# Fitting a nanobody to arsenite methyltransferase

A glutamate on a loop of this arsenite methyltransferase, from the Terrabacteria group, draws polar contacts from several residues of our starting nanobody. All structures and effects described here come from computation, not from experiment.

Target: MGKLKRGEVVLDLGCGAGFDSLIAARQVGDTGRVISVDMTPAMLDKTLRGAQDLGLKNVEARLGYLETLPVEDSCIDVVISNGVINLTPDKVQAMREVWRVLKPGGRFRIADIIVHLPVPQSARDDIELWSG

Starting nanobody: QVQLQESGGGLVQAGGSLRLSCAASGTTVSRNNMGWYRQAPGKQREWVAGILPNGEIHYADFVKGRFTISRDNAKNTVFLQMNSLKPEDTAVYYCNRLPIGYSYWNDPWGKGTQVTVSS

Predicted starting complex, target first:
């Protein structure tokens, strides 16, 4: 697996506060795209706020679960993950979803940079992305 | 590419019911967050309901149990059952994939389907 290439479509599984998504968005550039998936609305909001602060327009946040990704078949060049698959209730189903969304020849990159257990930011009660 | 066709609107008296349909092509309703939106004259488009690929459902507060979103994956179609309709529900209703945040591009909106609730 090489570096992210300009123009690639990247899926960030369990994006958290969005650090990896924002780095990926810079690497793939304006012709590429990052889709950031998290089950926590507050984390998606942090990712989008970070993108806005950096002037990045190629980041899309989607509410979802790793076992049922809100992503079409065979449309992703690179799936990235920072340890979140270990936290899912059904790891086999999560991996099937990764396989499903990857283009032929696409790749999955697992970051093994977790030396200490990260403390996930707690989800806020009922912050709905749809409440206006 | 992606096409969403809304239908099922009409004129109905207050307290009545309508069932809206959204036939999709170029996208798979079971693979996307799908939602219903509405726009009354002179107002901004507002979200009504959403359904996630795993079947999880969300409603806007104003729905208060009167509407039910559902889908038929075999027909690639999303529905909105609207009961106990009120005059303030009068709007053009649209379906779309649930856009949250911003992205470099957006799906086009369909023509929508008019719902008119008379008092």
């Amino acid at each position: 697996m090489g570096k992210l290439k300009r123009g690639e479509v990247v899926l960030d599984l369990g994006c958290g506060a969005g650090f990896d998504s924002l780095i990926a968005a810079r690497q793939v550039g304006d012709t590429g795209r990052v889709i950031s998936v998290d089950m926590t609305p507050a984390m998606l909001d942090k990712t989008l706020r970070g993108a806005q602060d950096l002037g990045l327009k190629n980041v899309e946040a989607r509410l979802g679960y790793l076992e049922t990704l809100p992503v079409e078949d065979s449309c992703i060049d690179v799936v990235i993950s920072n340890g979140v698959i270990n936290l899912t209730p059904d790891k086999v189903q999560a991996m099937r979803e990764v396989w499903r969304v990857l283009k032929p020849g696409g790749r999955f990159r697992i970051a093994d940079i977790i030396v200490h257990l990260p403390v996930p930011q707690s989800a806020r009660d009922d912050i709905e992305l749809w409440s206006g | 590419q992606v096409q969403l066709q809304e239908s099922g609107g009409g004129l109905v008296q207050a307290g009545g019911s309508l069932r809206l349909s959204c036939a999709a092509s170029g996208t798979t309703v079971s693979r996307n967050n799908m939602g219903w939106y509405r726009q009354a004259p002179g107002k901004q488009r507002e979200w009504v309901a959403g359904i996630l690929p795993n079947g999880e459902i969300h409603y806007a507060d104003f729905v208060k149990g009167r509407f039910t979103i559902s889908r038929d994956n075999a027909k690639n179609t999303v529905f909105l059952q609207m009961n106990s309709l009120k005059p303030e529900d009068t709007a053009v209703y649209y379906c779309n994939r649930l856009p949250i945040g911003y992205s470099y591009w957006n799906d086009p909106w369909g023509k929508g389907t008019q719902v008119t609730v008379s008092s």

Numbering runs sequentially along each chain, without an antibody scheme. The glutamate is the target's E72, met by the binder's T27, T28, N32 and R97. Each round mutates the working design, the best binder so far.

## Round 1: R31M and N54F

R31M with N54F is predicted to be very damaging, and no reliable pose emerges. In CDR1, methionine cannot keep R31's salt bridge to target D73. In CDR2, phenylalanine adds bulk where N54 rests against target Y65 and T68. Either could be responsible.

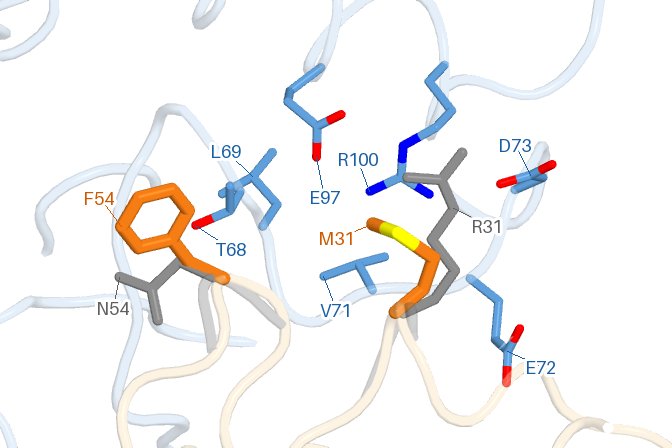
R31M and N54F on the earlier pose near target T68 and D73, with old side chains gray, new ones orange and target residues blue. Dashes in these pictures mark polar contacts in a single prediction; the description keeps to bonds found in a majority of the models.

## Round 2: R97D, I100D and G101R

These three CDR3 mutations rank far lower, with no dependable placement. R97D turns a salt-bridge partner of target E72 into a like charge, and I100D puts a carboxylate where isoleucine lay against target L63. Both plausibly hurt. G101 had no stable contact.

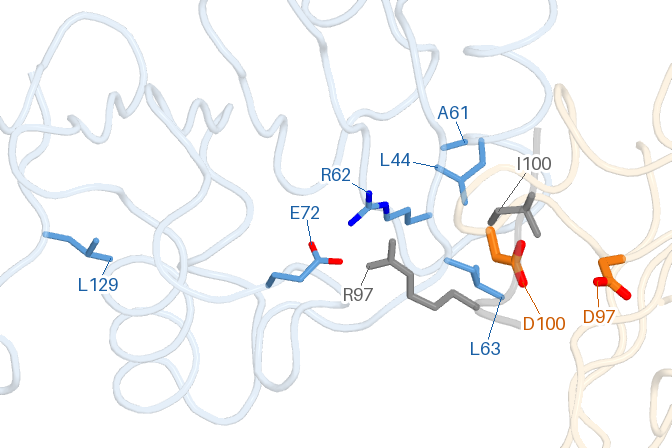
R97D and I100D near target L63 and E72.

## Round 3: N33D and L52R

With N33D and L52R, the nanobody is predicted to bind much more weakly, and its position becomes uncertain. N33 hydrogen-bonded to the backbone of target L63, while L52 covered that leucine and Y65. Charges probably suit this largely hydrophobic patch poorly.

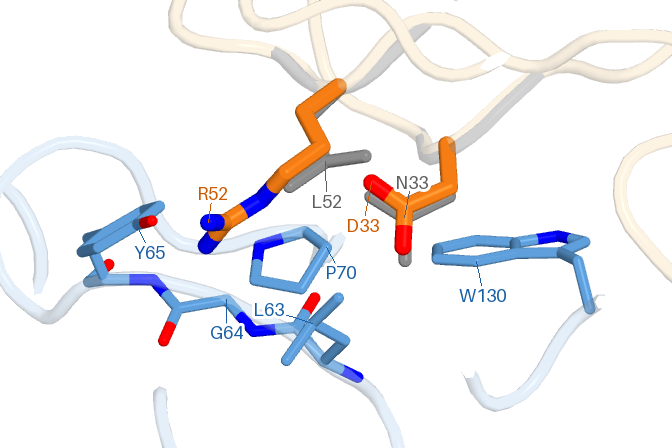
N33D and L52R on the earlier pose, beside target L63 and Y65.

## Round 4: N32Y, N54G and H58E

The predicted effect of N32Y, N54G and H58E is strongly negative, leaving no trustworthy pose. Tyrosine may be too large to repeat N32's hydrogen bond to target E72, and glycine has no side chain to offer target Y65 and T68. H58 had no lasting contact.

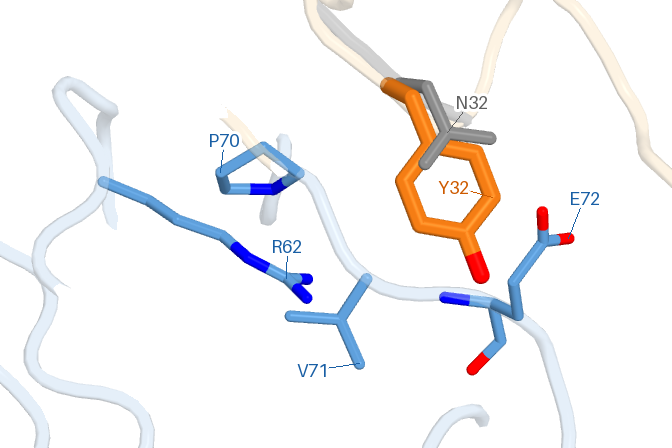
N32Y on the earlier pose, near target P70, V71 and E72.

## Round 5: T28S, Y59H and S103G

Together, T28S, Y59H and S103G rank lower, and the pose is unresolved. The old contacts do not explain this: T28 bound target E72 through backbone, which serine retains, Y59 had no steady partner, and S103 only grazed target E60.

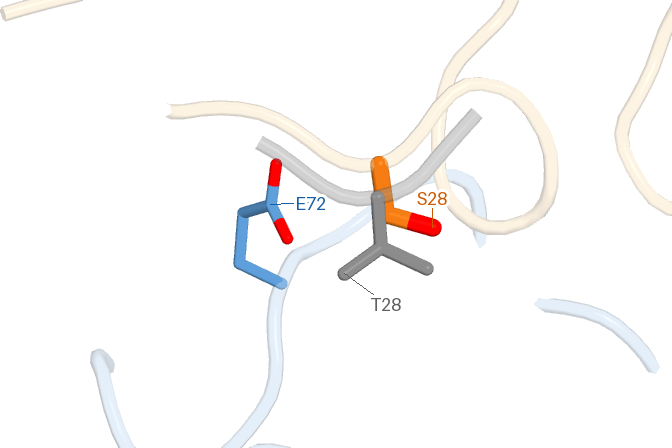
T28S beside target E72.

## Round 6: T28I, I100L and Y102R

T28I, I100L and Y102R are predicted to be advantageous, and all enter the working design. Position 28 keeps its backbone bond to target E72. L100 trades target L63 for the helix residues P41 and L44, and forms a backbone hydrogen bond with A61 on the neighboring strand. That fuller fit may explain the gain, though leucine is not tested alone. Y102 brushed target L48, whereas R102 has no settled partner.

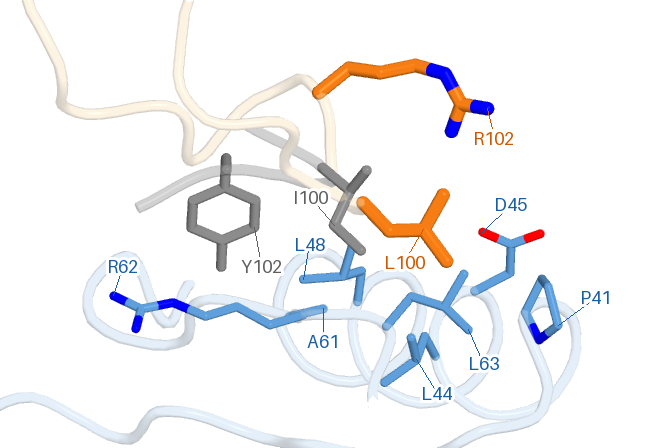
I100L and Y102R near target P41, L44, L48 and A61.

## Round 7: V29I, Y104W and N106D

The combination of V29I, Y104W and N106D ranks far lower and yields no credible pose. Y104 lay against target K57 and V59, where a larger ring might not fit. V29 had no regular contact and N106 only skimmed target R33, so the cause is unclear.

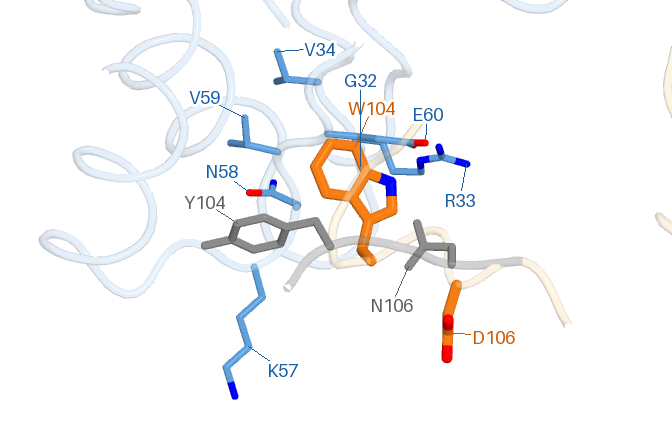
Y104W and N106D on the earlier pose, near target R33, K57 and V59.

## Round 8: I28L, R31V and N106S

I28L, R31V and N106S are predicted to be highly deleterious, and the binder cannot be placed reliably. The contacts at 28 and 106 were backbone-based or marginal. As in round 1, a nonpolar residue at 31 leaves target D73 without its partner, making valine the likeliest suspect.

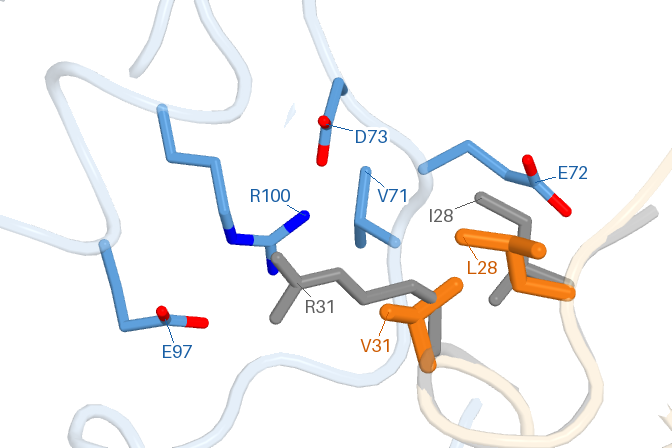
I28L and R31V on the earlier pose, near target E72 and D73.

## Round 9: P53I, L100F and Y104M

Much weaker binding is predicted for P53I, L100F and Y104M, with no clear pose. All three alter packing: P53 against target P70, L100 against P41 and L44, and Y104 against K57 and V59. The replacements are hydrophobic, so shape may be the problem.

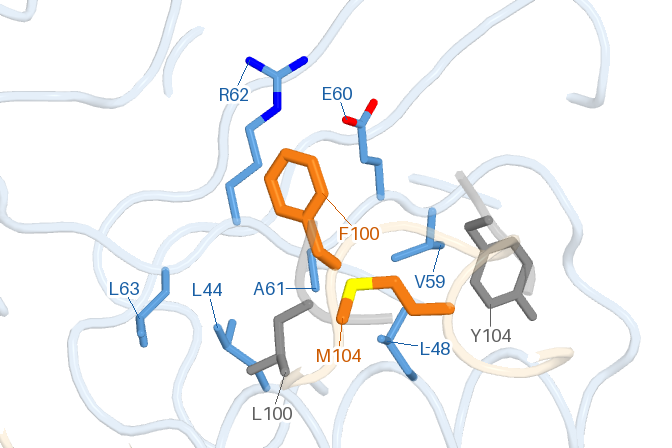
L100F and Y104M near target L44, V59 and A61.

## Round 10: P53S, L100Q and G101T

P53S, L100Q and G101T also rank far lower, without a convincing complex. Serine and glutamine bring polar groups to hydrophobic contacts with target P70, P41 and L44. Threonine adds bulk where G101 just reached target L48. Their effects cannot be separated.

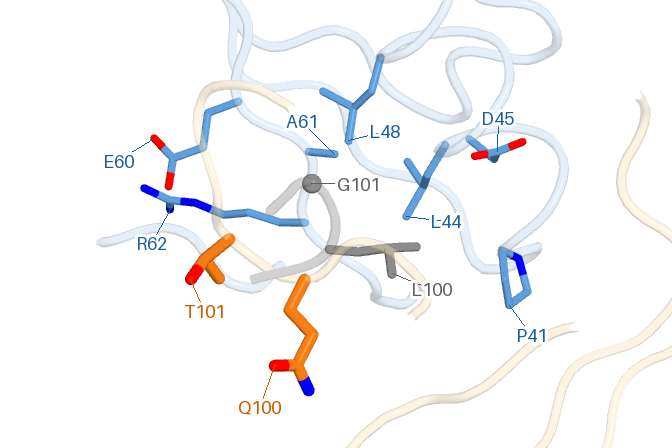
L100Q and G101T near target P41, L44 and L48.

## Round 11: N33L and Y104N

For N33L with Y104N, the predicted effect is sharply negative and the pose indeterminate. Leucine lacks the amide for hydrogen bonding to the target's L63 backbone, and asparagine offers target K57 and V59 less surface than tyrosine did.

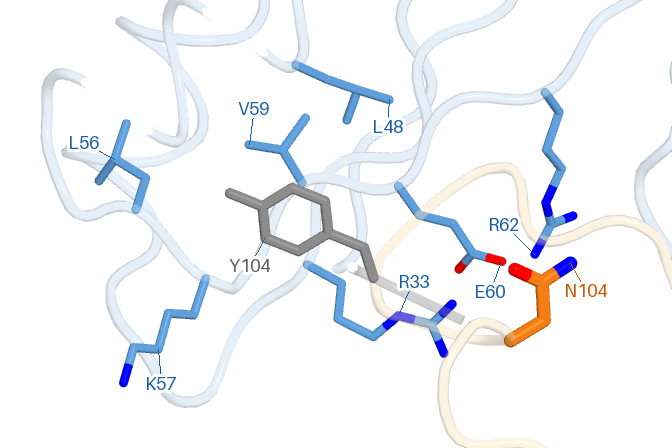
Y104N on the earlier pose, near target K57 and V59.

## Round 12: L52N, L100I and Y104R

L52N, L100I and Y104R are predicted to be severely damaging, and no firm pose results. Asparagine weakens the hydrophobic cover over target L63 and Y65, isoleucine undoes part of round 6, and arginine brings positive charge to a position that touched target K57. Each could contribute.

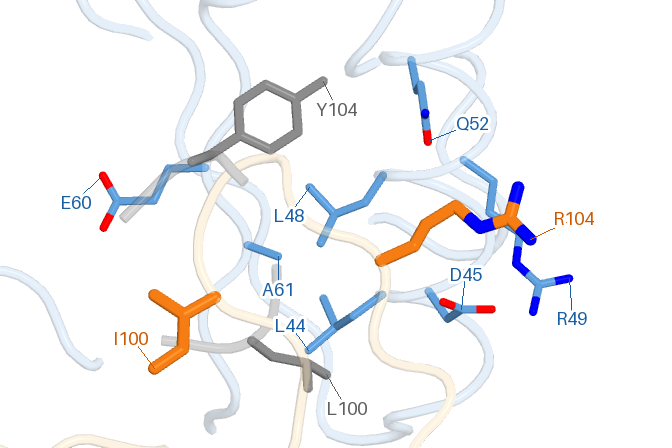
L100I and Y104R near target L44, L48 and E60.

## Round 13: I28T, L98N and Y104W

With I28T, L98N and Y104W, the nanobody is predicted to bind more tightly, and this becomes the working design. The pose shifts. Where Y104 touched target K57 and V59, W104 lies against P41, L44, L48, A61 and L63, hydrogen-bonding to D45 and to A61's backbone. A broad indole with a polar NH suits this hydrophobic surface edged by an acid.

The binder's L100 yields that spot and moves to target L63, while R102 gains a salt bridge to target D45. The restored T28 adds a hydrogen bond to target E72, and N98, like L98, has no steady contact. Y104W was also part of round 7, so its value appears to depend on the accompanying residues.

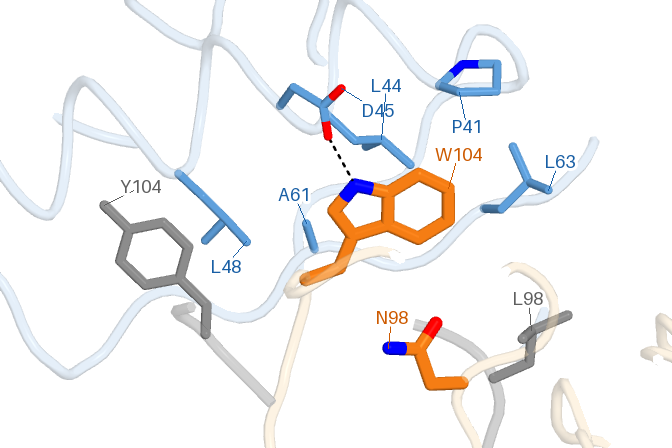
Y104W and L98N, with the old binder laid onto the new pose, near target P41, L44, D45 and L48.

## Round 14: R31Q and W105R

R31Q and W105R are predicted to be beneficial, and both are carried forward. Q31 keeps the backbone bond to target V71 and swaps the D73 salt bridge for a hydrogen bond, removing a positive charge from beside the target's R100. Where W105 merely leaned on target E60, R105 forms a salt bridge with it and rests against target R62, despite their like charges. Either mutation could supply the gain.

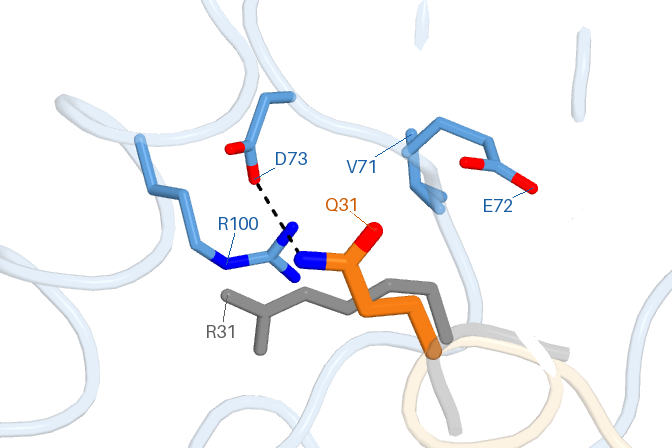
R31Q among target V71, E72, D73 and R100.

## Round 15: T28P and E56G

T28P with E56G ranks far lower, with no secure pose. Proline has no backbone NH, so it probably breaks the bond from position 28 to target E72. Glycine gives up E56's packing and hydrogen bond with target Y65.

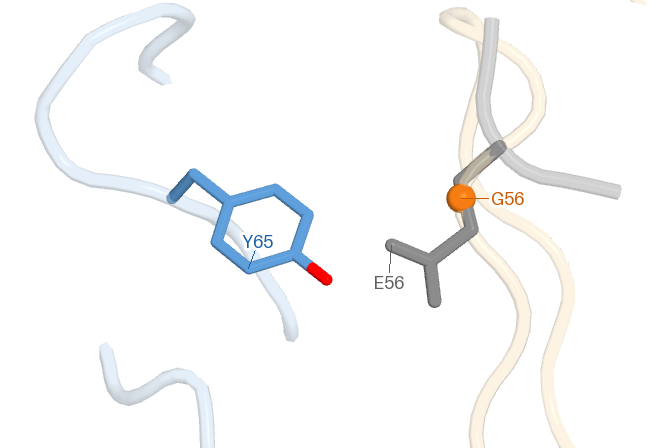
E56G beside target Y65.

## Round 16: L52V and N54Y

The predicted effect of L52V and N54Y is negative. The shorter V52 loses target Y65 and hardly reaches L63, while Y54 retains only T68. The binder's E56 also stops packing against Y65. L100 picks up target P41, but that apparently cannot offset uncovering the tyrosine.

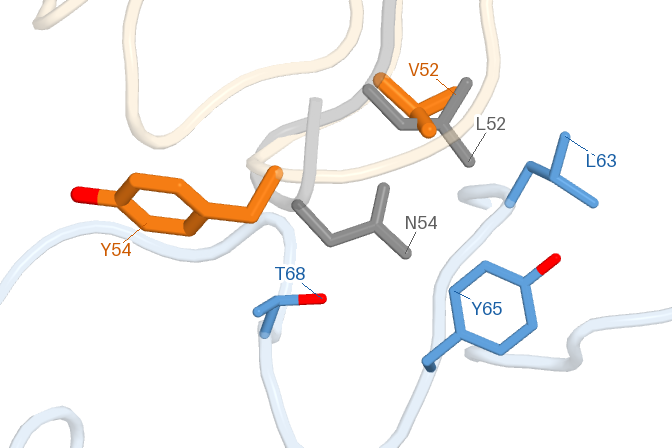
L52V and N54Y near target L63, Y65 and T68.

## Round 17: R102D and R105S

R102D and R105S are predicted to bind much more weakly. The salt bridges to target D45 and E60 both vanish: D102 only grazes L48, and S105 has no stable partner. The binder's W104 loses its A61 backbone bond and, along with P99, its contact with target L63. R97 gains a salt bridge to target E72, but the two arginines seem to have held CDR3 in place.

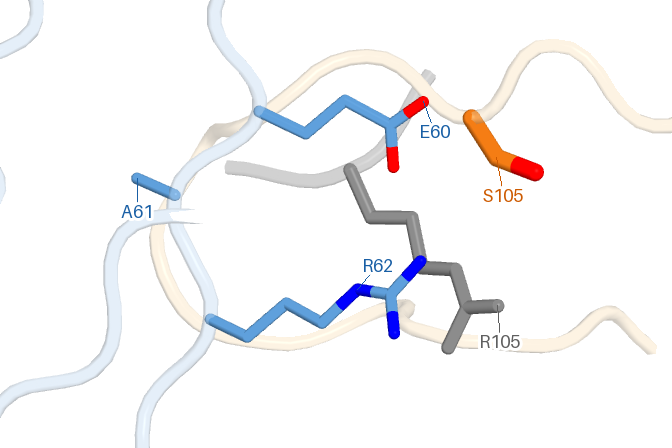
R105S near target E60, A61 and R62.

## Round 18: N54G and R102Y

N54G with R102Y ranks lower. G54 loses target Y65 and scarcely touches T68. Y102 lies against target P41 and D45 but cannot form arginine's salt bridge. Both losses may count.

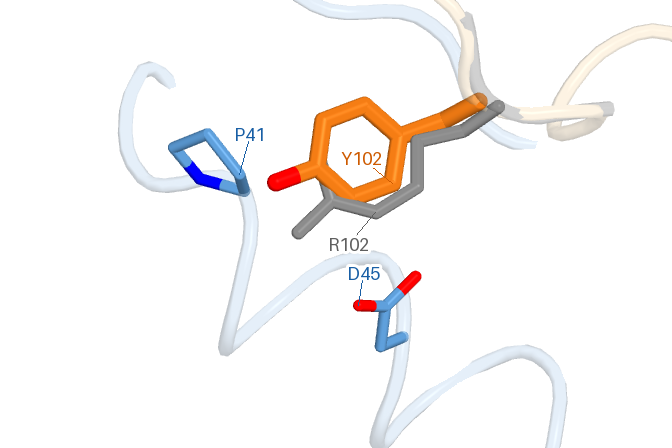
R102Y beside target P41 and D45.

## What this target wants

The best design is that of round 14, carrying R31Q, L98N, I100L, Y102R, Y104W and W105R. It ranks far above the start, and its interface is predicted with confidence.

Final nanobody: QVQLQESGGGLVQAGGSLRLSCAASGTTVSQNNMGWYRQAPGKQREWVAGILPNGEIHYADFVKGRFTISRDNAKNTVFLQMNSLKPEDTAVYYCNRNPLGRSWRNDPWGKGTQVTVSS

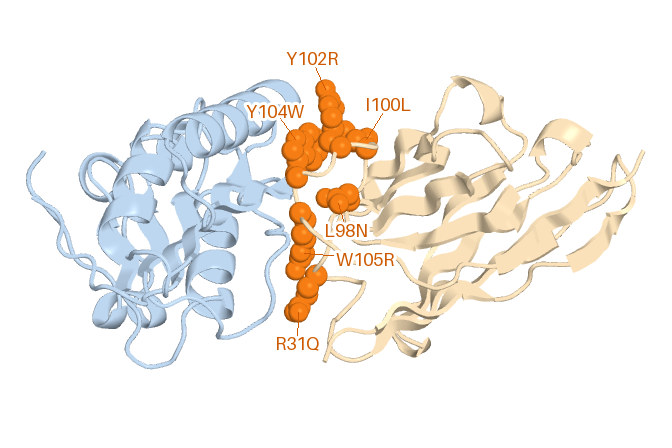
The final complex, with the target pale blue, the binder pale orange and side chains that differ from the start as orange spheres.

The predictions favor a CDR3 with tryptophan at 104 covering the target's helix and strand, leucine at 100 on target L63, and arginines at 102 and 105 paired with target D45 and E60. In CDR1, they favor polar residues: T27, T28 and N32 around target E72, glutamine at 31 for D73, and N33 for the L63 backbone. In CDR2, they favor keeping L52, P53, N54 and E56 fitted around target L63, Y65, T68 and P70.

They disfavor charges on the hydrophobic patch, nonpolar residues at 31, proline at 28, removal of the two arginines, and uncovering target Y65. Because every round combines mutations, these preferences are inferences about residues acting together.